The target is dihydrofolate reductase from Halobacteria: MAGDSASSMEIALIAAVAENRVIGDDGGMPWHYPADLAHFKETTMGHPVIMGRVTYESIAGQLGGPLPGRTNVVVTRSGVDAPDEVVQVGSVDAAVEAAAEVAAETGAETAFVAGGATVYEAFLDRADRLVLTEVPGEPEGDTRFPERDPAAWTEVEREREGELSFVTYERR

The starting binder is a nanobody (VHH): QLQLVESGGGLVQAGGSLRLSCTASGSYGYMGWFRQGPGKEREFVAVITGSGRNTYYVDSVKGRFTISRDNAKNTLYLQMNSLKSEDTAVYYCAALSQFDPDARYWGKGTRVTVSS

Predicted structure:
């Protein structure tokens, strides 16, 4: 029963995505939507959050440390300069295992994947849900959310807030 | 600790121009300008990415204001053209986070007054 509970942890990708699929530029996002920042924080709080090295370094540079209140799981082969509470792993499988251990300890049922593009690509086939913010416009950017088969995903929730739509997809 | 110092505010006639500067104590990625008019809440004006490649503006200033930066000098700029009385405010330089809405660092502000 305990093993079944740990193995039932869901994986969700969380991202803000422009109309041209841009998710970032120069280590940041080329937009300013406080509602999306709040949505990200509220959605991920208390959950393990899986990310790549560049995403972690962007967070640390802007916050002075890891995402507070969430176990940061960083996928990197070369390591990052981070406090001891940041979990560093060398593979996707190790990231899932680390997130599952944290989820079991905390009662969280979801591990969130917060990018960047390479990490989204690596986790897409494993994801149970996509938690996306639809950002208007086609900004220039150097990173994009991976293409996906729309037939593989069912929209289960949509909420508009100003110019944004918060949309949840589940794997069919 | 991050230090941000704004300058360039003053009195200007409607239709005129003014350039604000903000000198940062170090290198910061995501930065912007905010303003607070009399009796109003602080509101977003413009933001710029670390490289300066991407900018984003509130609708009321698009086409009139230009945000830019000189990373060699750790300095952020706001060029304000075609000024209107509603642009009267204290303008604040900010170092921002795209991951936590509460993680923001502010300068002390520079006053801009637009007279008719």
């Amino acid at each position: 029963m305990a093993g079944d509970s740990a193995s039932s942890m869901e994986i969700a990708l969380i991202a803000a995505v422009a109309e041209n699929r841009v998710i970032g530029d120069d280590g940041g996002m080329p937009w300013h939507y406080p509602a999306d920042l709040a949505h990200f924080k509220e959605t991920t709080m208390g959950h393990p959050v899986i990310m790549g090295r560049v995403t972690y370094e962007s967070i640390a540079g802007q916050l002075g440390g890891p995402l507070p209140g969430r176990t940061n799981v960083v996928v990197t082969r070369s390591g990052v300069d981070a406090p001891d509470e940041v979990v560093q792993v060398g593979s996707v499988d190790a990231a899932v295992e680390a997130a599952a251990e944290v989820a079991a300890e905390t009662g969280a049922e979801t591990a969130f994947v917060a990018g960047g593009a390479t990490v989204y690509e690596a986790f897409l086939d494993r994801a149970d849900r996509l938690v996306l913010t639809e950002v208007p416009g086609e900004p220039e950017g150097d990173t994009r959310f991976p293409e996906r088969d729309p037939a593989a995903w069912t929209e289960v929730e949509r909420e508009r807030e100003g110019e944004l739509s918060f949309v949840t997809y589940e794997r069919r | 600790q991050l230090q941000l110092v704004e300058s360039g505010g003053g009195l200007v006639q409607a239709g005129g121009s003014l350039r604000l500067s903000c000198t940062a104590s170090g290198s910061y990625g995501y930065m912007g300008w905010f303003r607070q008019g009399p009796g109003k809440e602080r509101e977003f004006v413009a933001v710029i990415t670390g490289s300066g490649r991407n900018t984003y503006y509130v609708d009321s200033v698009k086409g009139r204001f230009t945000i830019s930066r000189d990373n060699a000098k750790n300095t952020l700029y706001l060029q304000m053209n075609s000024l209107k009385s509603e642009d009267t405010a204290v303008y604040y330089c900010a170092a921002l986070s795209q991951f936590d809405p509460d993680a923001r660092y502010w300068g002390k502000g520079t006053r801009v007054t637009v007279s008719s």

Residues are numbered sequentially along each chain, not by an antibody scheme. All structures, and all verdicts on whether a mutation strengthens, weakens or preserves binding, are computed rather than measured.

The target's site includes an acidic patch (Asp25, Asp26, Asp142), a loop from Gly28 to His32, and helices bearing Leu37, Lys41 and Ser58 to Leu63. Binder residues 51 to 54 face the acidic patch, while 98 to 102 meet the loop and helices. Each candidate is made from, and compared with, the best design so far, called the template.

Q: What does Arg53Lys do to the binder?

A: Predicted affinity holds about level, and the template stays. Arginine forms salt bridges with target Asp25 and Asp142. Lysine keeps only the Asp25 bridge, but its positive charge seems to suffice.

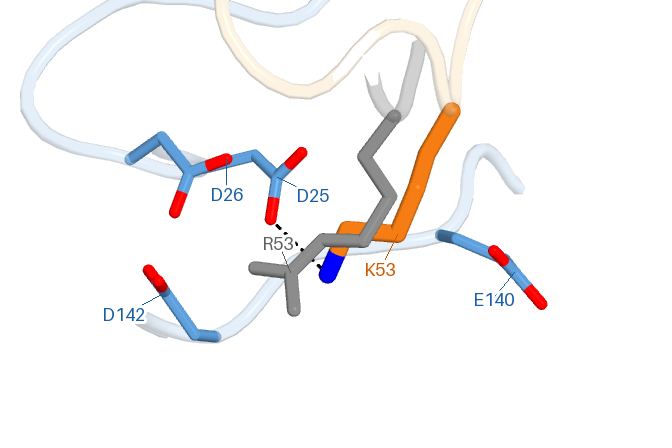
Arg53Lys, with the old side chain gray, the new one orange, and target Asp25, Asp26, Glu140 and Asp142 blue. In every panel, a dashed line is a polar contact in that particular model; the text counts only contacts that most of the models share.

Q: How does Asp102Glu fare?

A: It is expected to bind about as well, and is not adopted. The aspartate's salt bridge to target Lys41 goes and glutamate finds no lasting partner, suggesting that this bridge matters little.

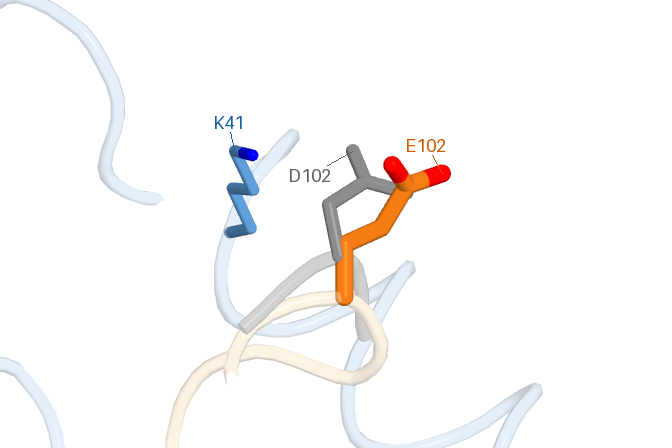
Asp102Glu with target Lys41.

Q: What follows from Phe99Leu?

A: Predicted affinity falls sharply. Phenylalanine rests against target Ser58, Ile59 and Gln62, whereas the leucine candidate cannot be placed reliably. The large ring may be needed to fill this space, though no dependable structure confirms that.

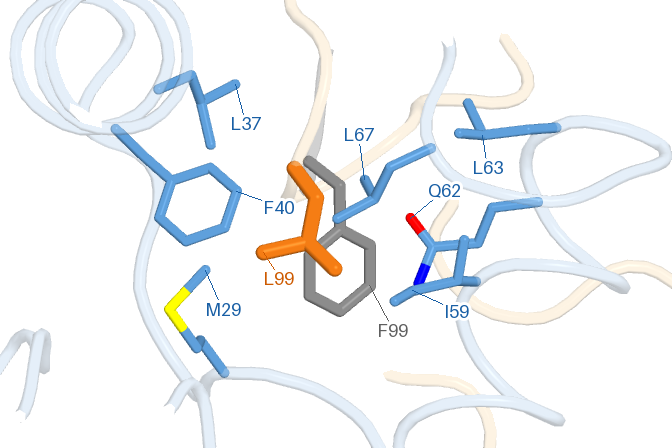
Phe99Leu with target Met29, Leu37, Ile59 and Gln62.

Q: And Asp100Glu?

A: Predicted affinity is essentially unchanged, so aspartate stays. Both acids form a salt bridge with target Lys41. The longer glutamate also reaches target Arg70 and Leu63, and binder Arg104 gains contacts, but binder Asp102 loses its bridge. More contacts need not mean a better design.

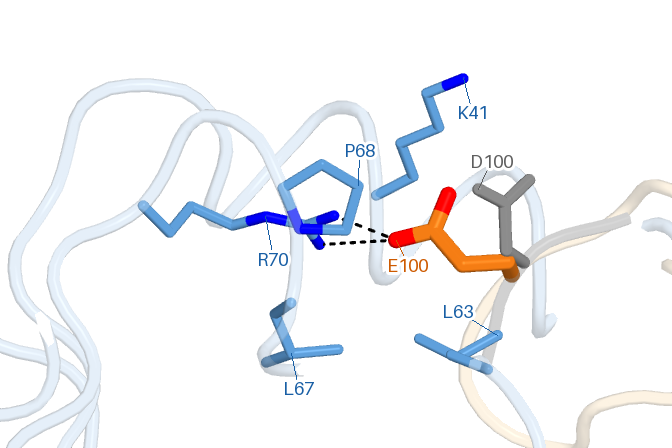
Asp100Glu with target Lys41, Leu63 and Arg70.

Q: What about Asp100Tyr?

A: This is expected to be a much weaker binder, and its position on the target is uncertain. A bulky, neutral ring cannot make the salt bridge to target Lys41 that both acids make, which is a plausible cause.

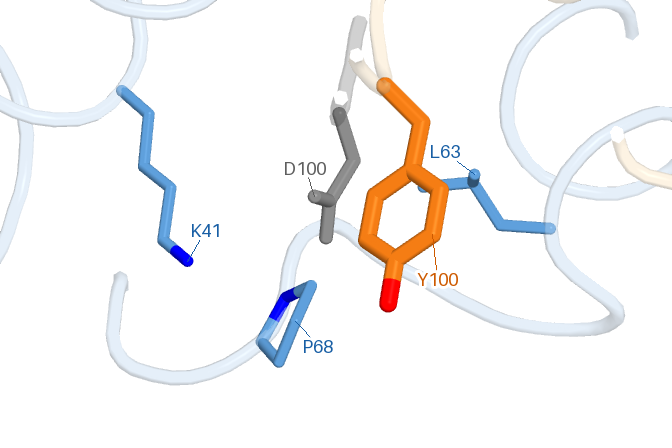
Asp100Tyr with target Lys41, Leu63 and Pro68.

Q: What happens with Tyr56Val?

A: Predicted affinity rises, and this candidate becomes the template. Tyrosine only grazes target His32, Tyr33 and Glu163, while the compact valine settles against Trp31 and His32. Binder Tyr30, Phe99 and Pro101 also gain contacts, so the smaller side chain may allow a closer fit.

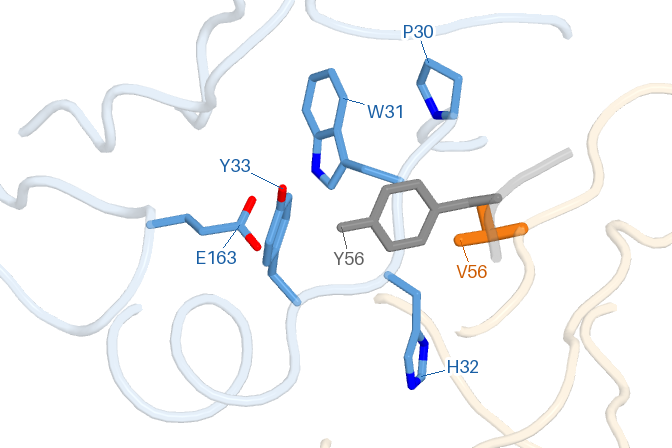
Tyr56Val with target Trp31, His32, Tyr33 and Glu163.

Q: How does Tyr30Asn compare?

A: It is expected to be a stronger binder, and is carried forward. Tyrosine hydrogen-bonds to target His32 and leans on Gln62; asparagine instead bonds to the backbone of Met29. Binder Thr49 and Asn54 gain contacts, while Val56 and Phe99 lose some. A short amide seems well suited to the loop's backbone.

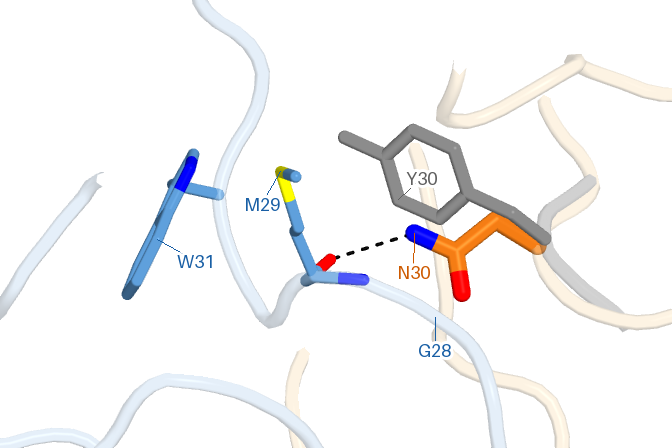
Tyr30Asn, with the old binder overlaid on the new pose, and target Gly28, Met29 and Trp31.

Q: What is the effect of Arg53His?

A: Predicted affinity falls. Histidine lies against target Glu140 but gives up the salt bridges to Asp25 and Asp142. Shorter and mostly uncharged, it probably serves the acidic patch less well than arginine or lysine.

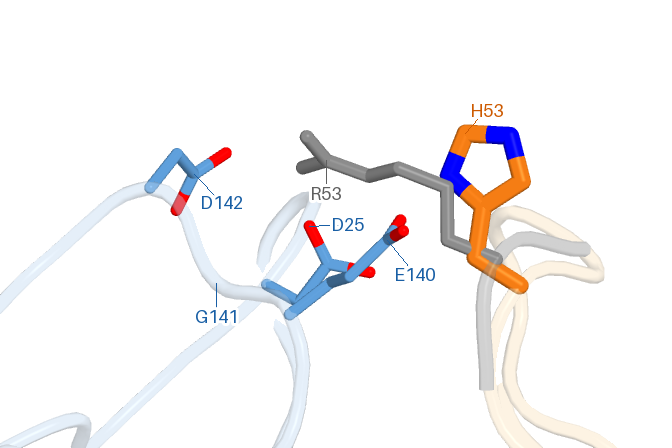
Arg53His with target Asp25, Glu140 and Asp142.

Q: Where does Gln98Asp lead?

A: A weaker binder is expected. Aspartate adds a hydrogen bond to target Gln62 but loses glutamine's bond to the Met29 backbone, perhaps for lack of reach. Binder Asn30 and Leu96 gain contacts, yet Phe44 leaves target His32, and hydrogen bonds to target Asp25 and Asp26 are lost.

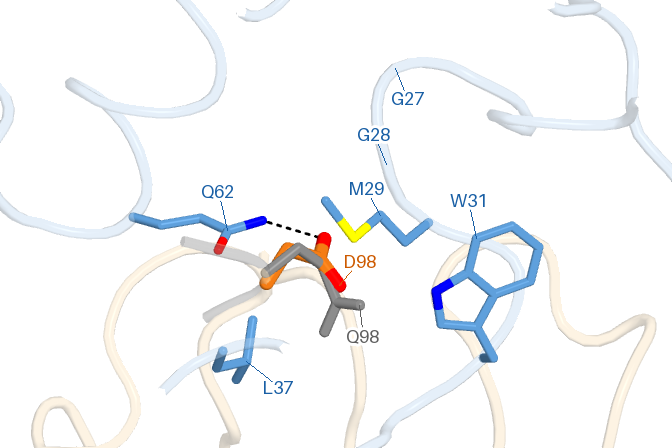
Gln98Asp with target Gly28, Met29 and Gln62.

Q: What comes of Tyr105Thr?

A: Predicted affinity rises, and the mutation joins the template. Tyrosine merely brushes target Gln62, and threonine has no persistent contact with the target. The contacts do not explain the gain.

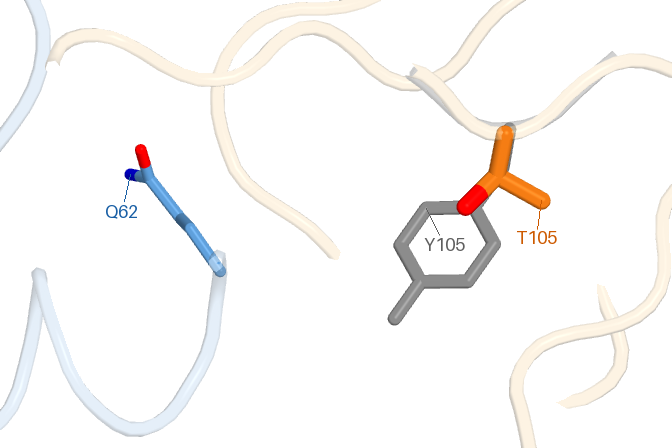
Tyr105Thr with target Gln62.

Q: How does Pro101Met fare?

A: Predicted affinity drops steeply. Proline sits against target Leu37 and Ala38, while methionine shifts to Pro34 and Leu37, and binder Asp100 loses its close fit against target Lys41. Proline's rigid ring may hold the binder's loop in a shape that a flexible side chain cannot maintain.

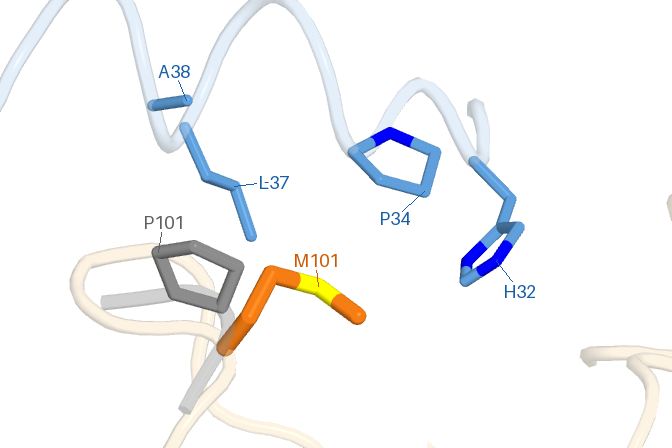
Pro101Met with target Pro34, Leu37 and Ala38.

Q: What does Ser97Ile do?

A: The candidate is expected to be a weaker binder. Serine hardly meets target Leu37, Gln62 and Leu63, whereas isoleucine presses against Gln62 and Leu63. The added contact does not account for the loss; the binder's loop may need a small residue here.

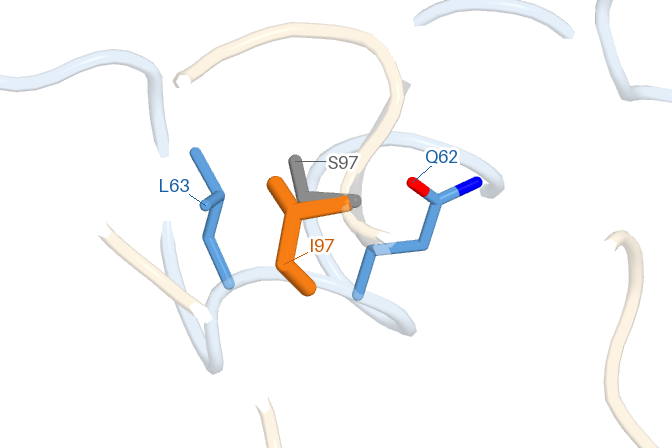
Ser97Ile with target Gln62 and Leu63.

Q: And Ser97Lys?

A: Predicted affinity falls a long way. Unlike serine, lysine lies along target Gln62 and Leu63 and hydrogen-bonds to the Gln62 backbone. Binder Phe99, however, trades target Ser58 and Gln62 for Leu67, so the long side chain may displace an important neighbor.

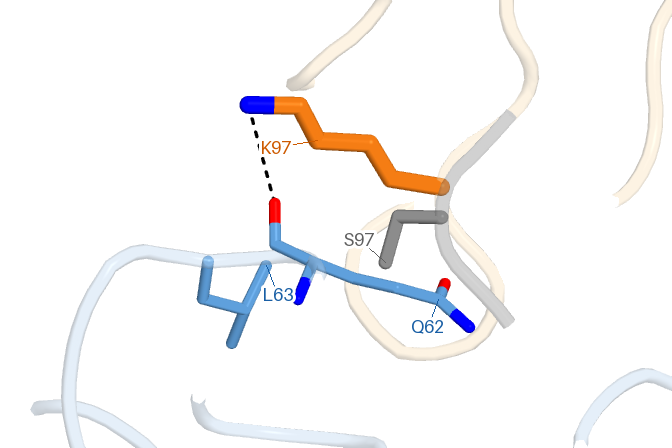
Ser97Lys with target Gln62 and Leu63.

Q: What does Asp100Glu do on the current template?

A: Predicted affinity falls this time. Glutamate again keeps the salt bridge to target Lys41 and adds Arg70 and Leu63, but binder Val56 now parts from target Trp31. A mutation that is neutral on one template can be costly on another.

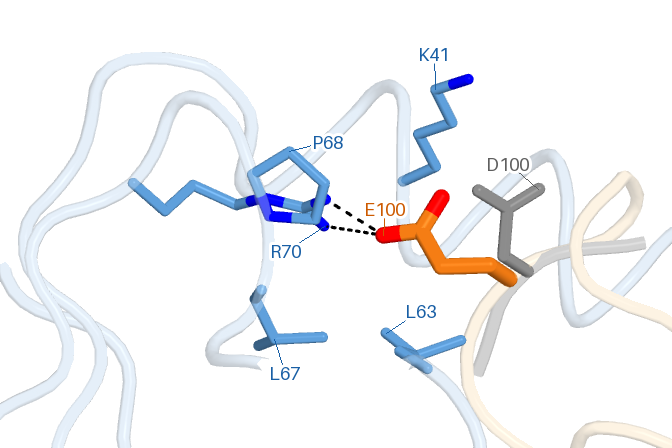
Asp100Glu with target Lys41, Leu63 and Arg70.

Q: What about Arg53Tyr?

A: A far weaker binder is expected. The salt bridges to target Asp25 and Asp142 give way to a glancing contact with Glu140, and binder Val56 loses target Trp31. Taken with the lysine and histidine candidates, this points to a need for positive charge.

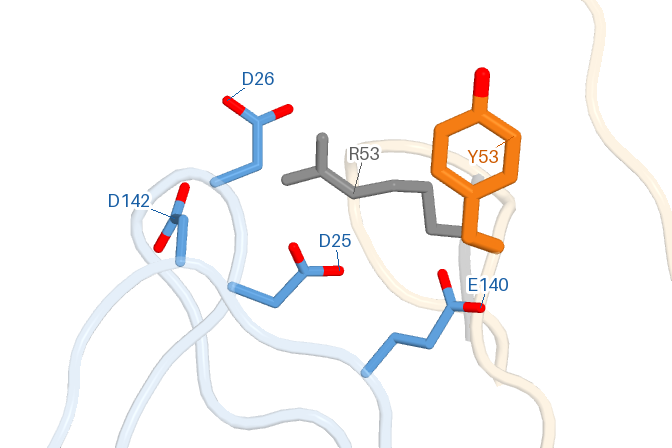
Arg53Tyr with target Asp25, Glu140 and Asp142.

Q: How does Asn54His compare?

A: Predicted affinity falls greatly. Histidine still meets target Pro30 but lacks asparagine's hydrogen bonds to Asp25 and the Glu140 backbone. Binder Asn30, Thr49 and Ser51 lose hydrogen bonds too, suggesting that the small amide supports a wider polar network.

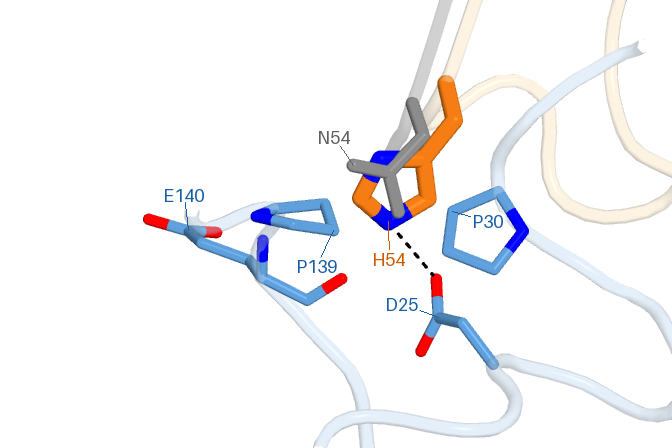
Asn54His with target Asp25, Pro30 and Glu140.

Q: What happens with Asn30Thr?

A: It is expected to be a much weaker binder. Asparagine's hydrogen bond to the backbone of target Met29 disappears, and threonine only skims Gly28 and Met29. Although polar, it is probably too short to make that bond.

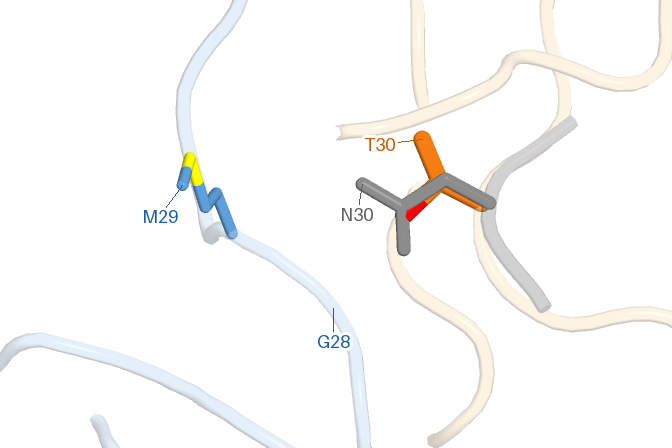
Asn30Thr with target Gly28 and Met29.

Q: What is the effect of Ser97Val?

A: Predicted affinity falls sharply. Valine contacts target Gln62 and Leu63, which serine scarcely reaches, and binder Phe99 picks up target Leu67. Every larger residue tried here does worse than serine, though size alone cannot explain why valine costs more than isoleucine.

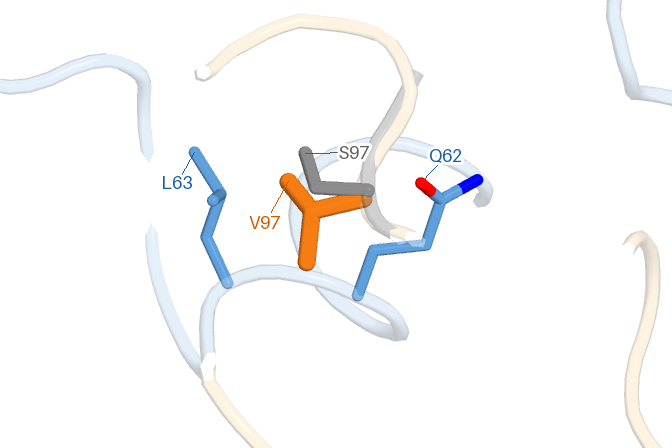
Ser97Val with target Gln62 and Leu63.

The best design overall carries Tyr30Asn, Tyr56Val and Tyr105Thr. It is expected to be a far stronger binder than the starting nanobody, and its interface is modelled with confidence.

Its sequence is: QLQLVESGGGLVQAGGSLRLSCTASGSYGNMGWFRQGPGKEREFVAVITGSGRNTVYVDSVKGRFTISRDNAKNTLYLQMNSLKSEDTAVYYCAALSQFDPDARTWGKGTRVTVSS

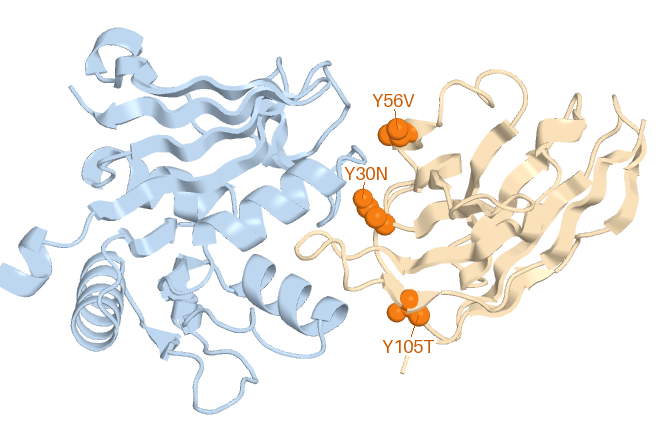
The whole final complex, with the target pale blue, the binder pale orange, and side chains that differ from the start as orange spheres.

At the target's acidic patch, the predictions favor a positive side chain at binder position 53, beside the small hydrogen-bonding residues Thr49, Ser51 and Asn54. Along the target's loop, they favor the amides of binder Asn30 and Gln98, which bond to the backbone of target Met29, and a compact hydrophobic residue at 56 against target Trp31. Facing the helices, the preferred binder residues are an aromatic Phe99, a rigid Pro101, and Asp100 paired with target Lys41. Threonine is preferred to tyrosine at 105, for reasons that remain unclear.

The predictions argue against enlarging binder Ser97, removing the charge at 53 or 100, and giving up the amides' hydrogen bonds to the target backbone, even when other contacts appear in exchange.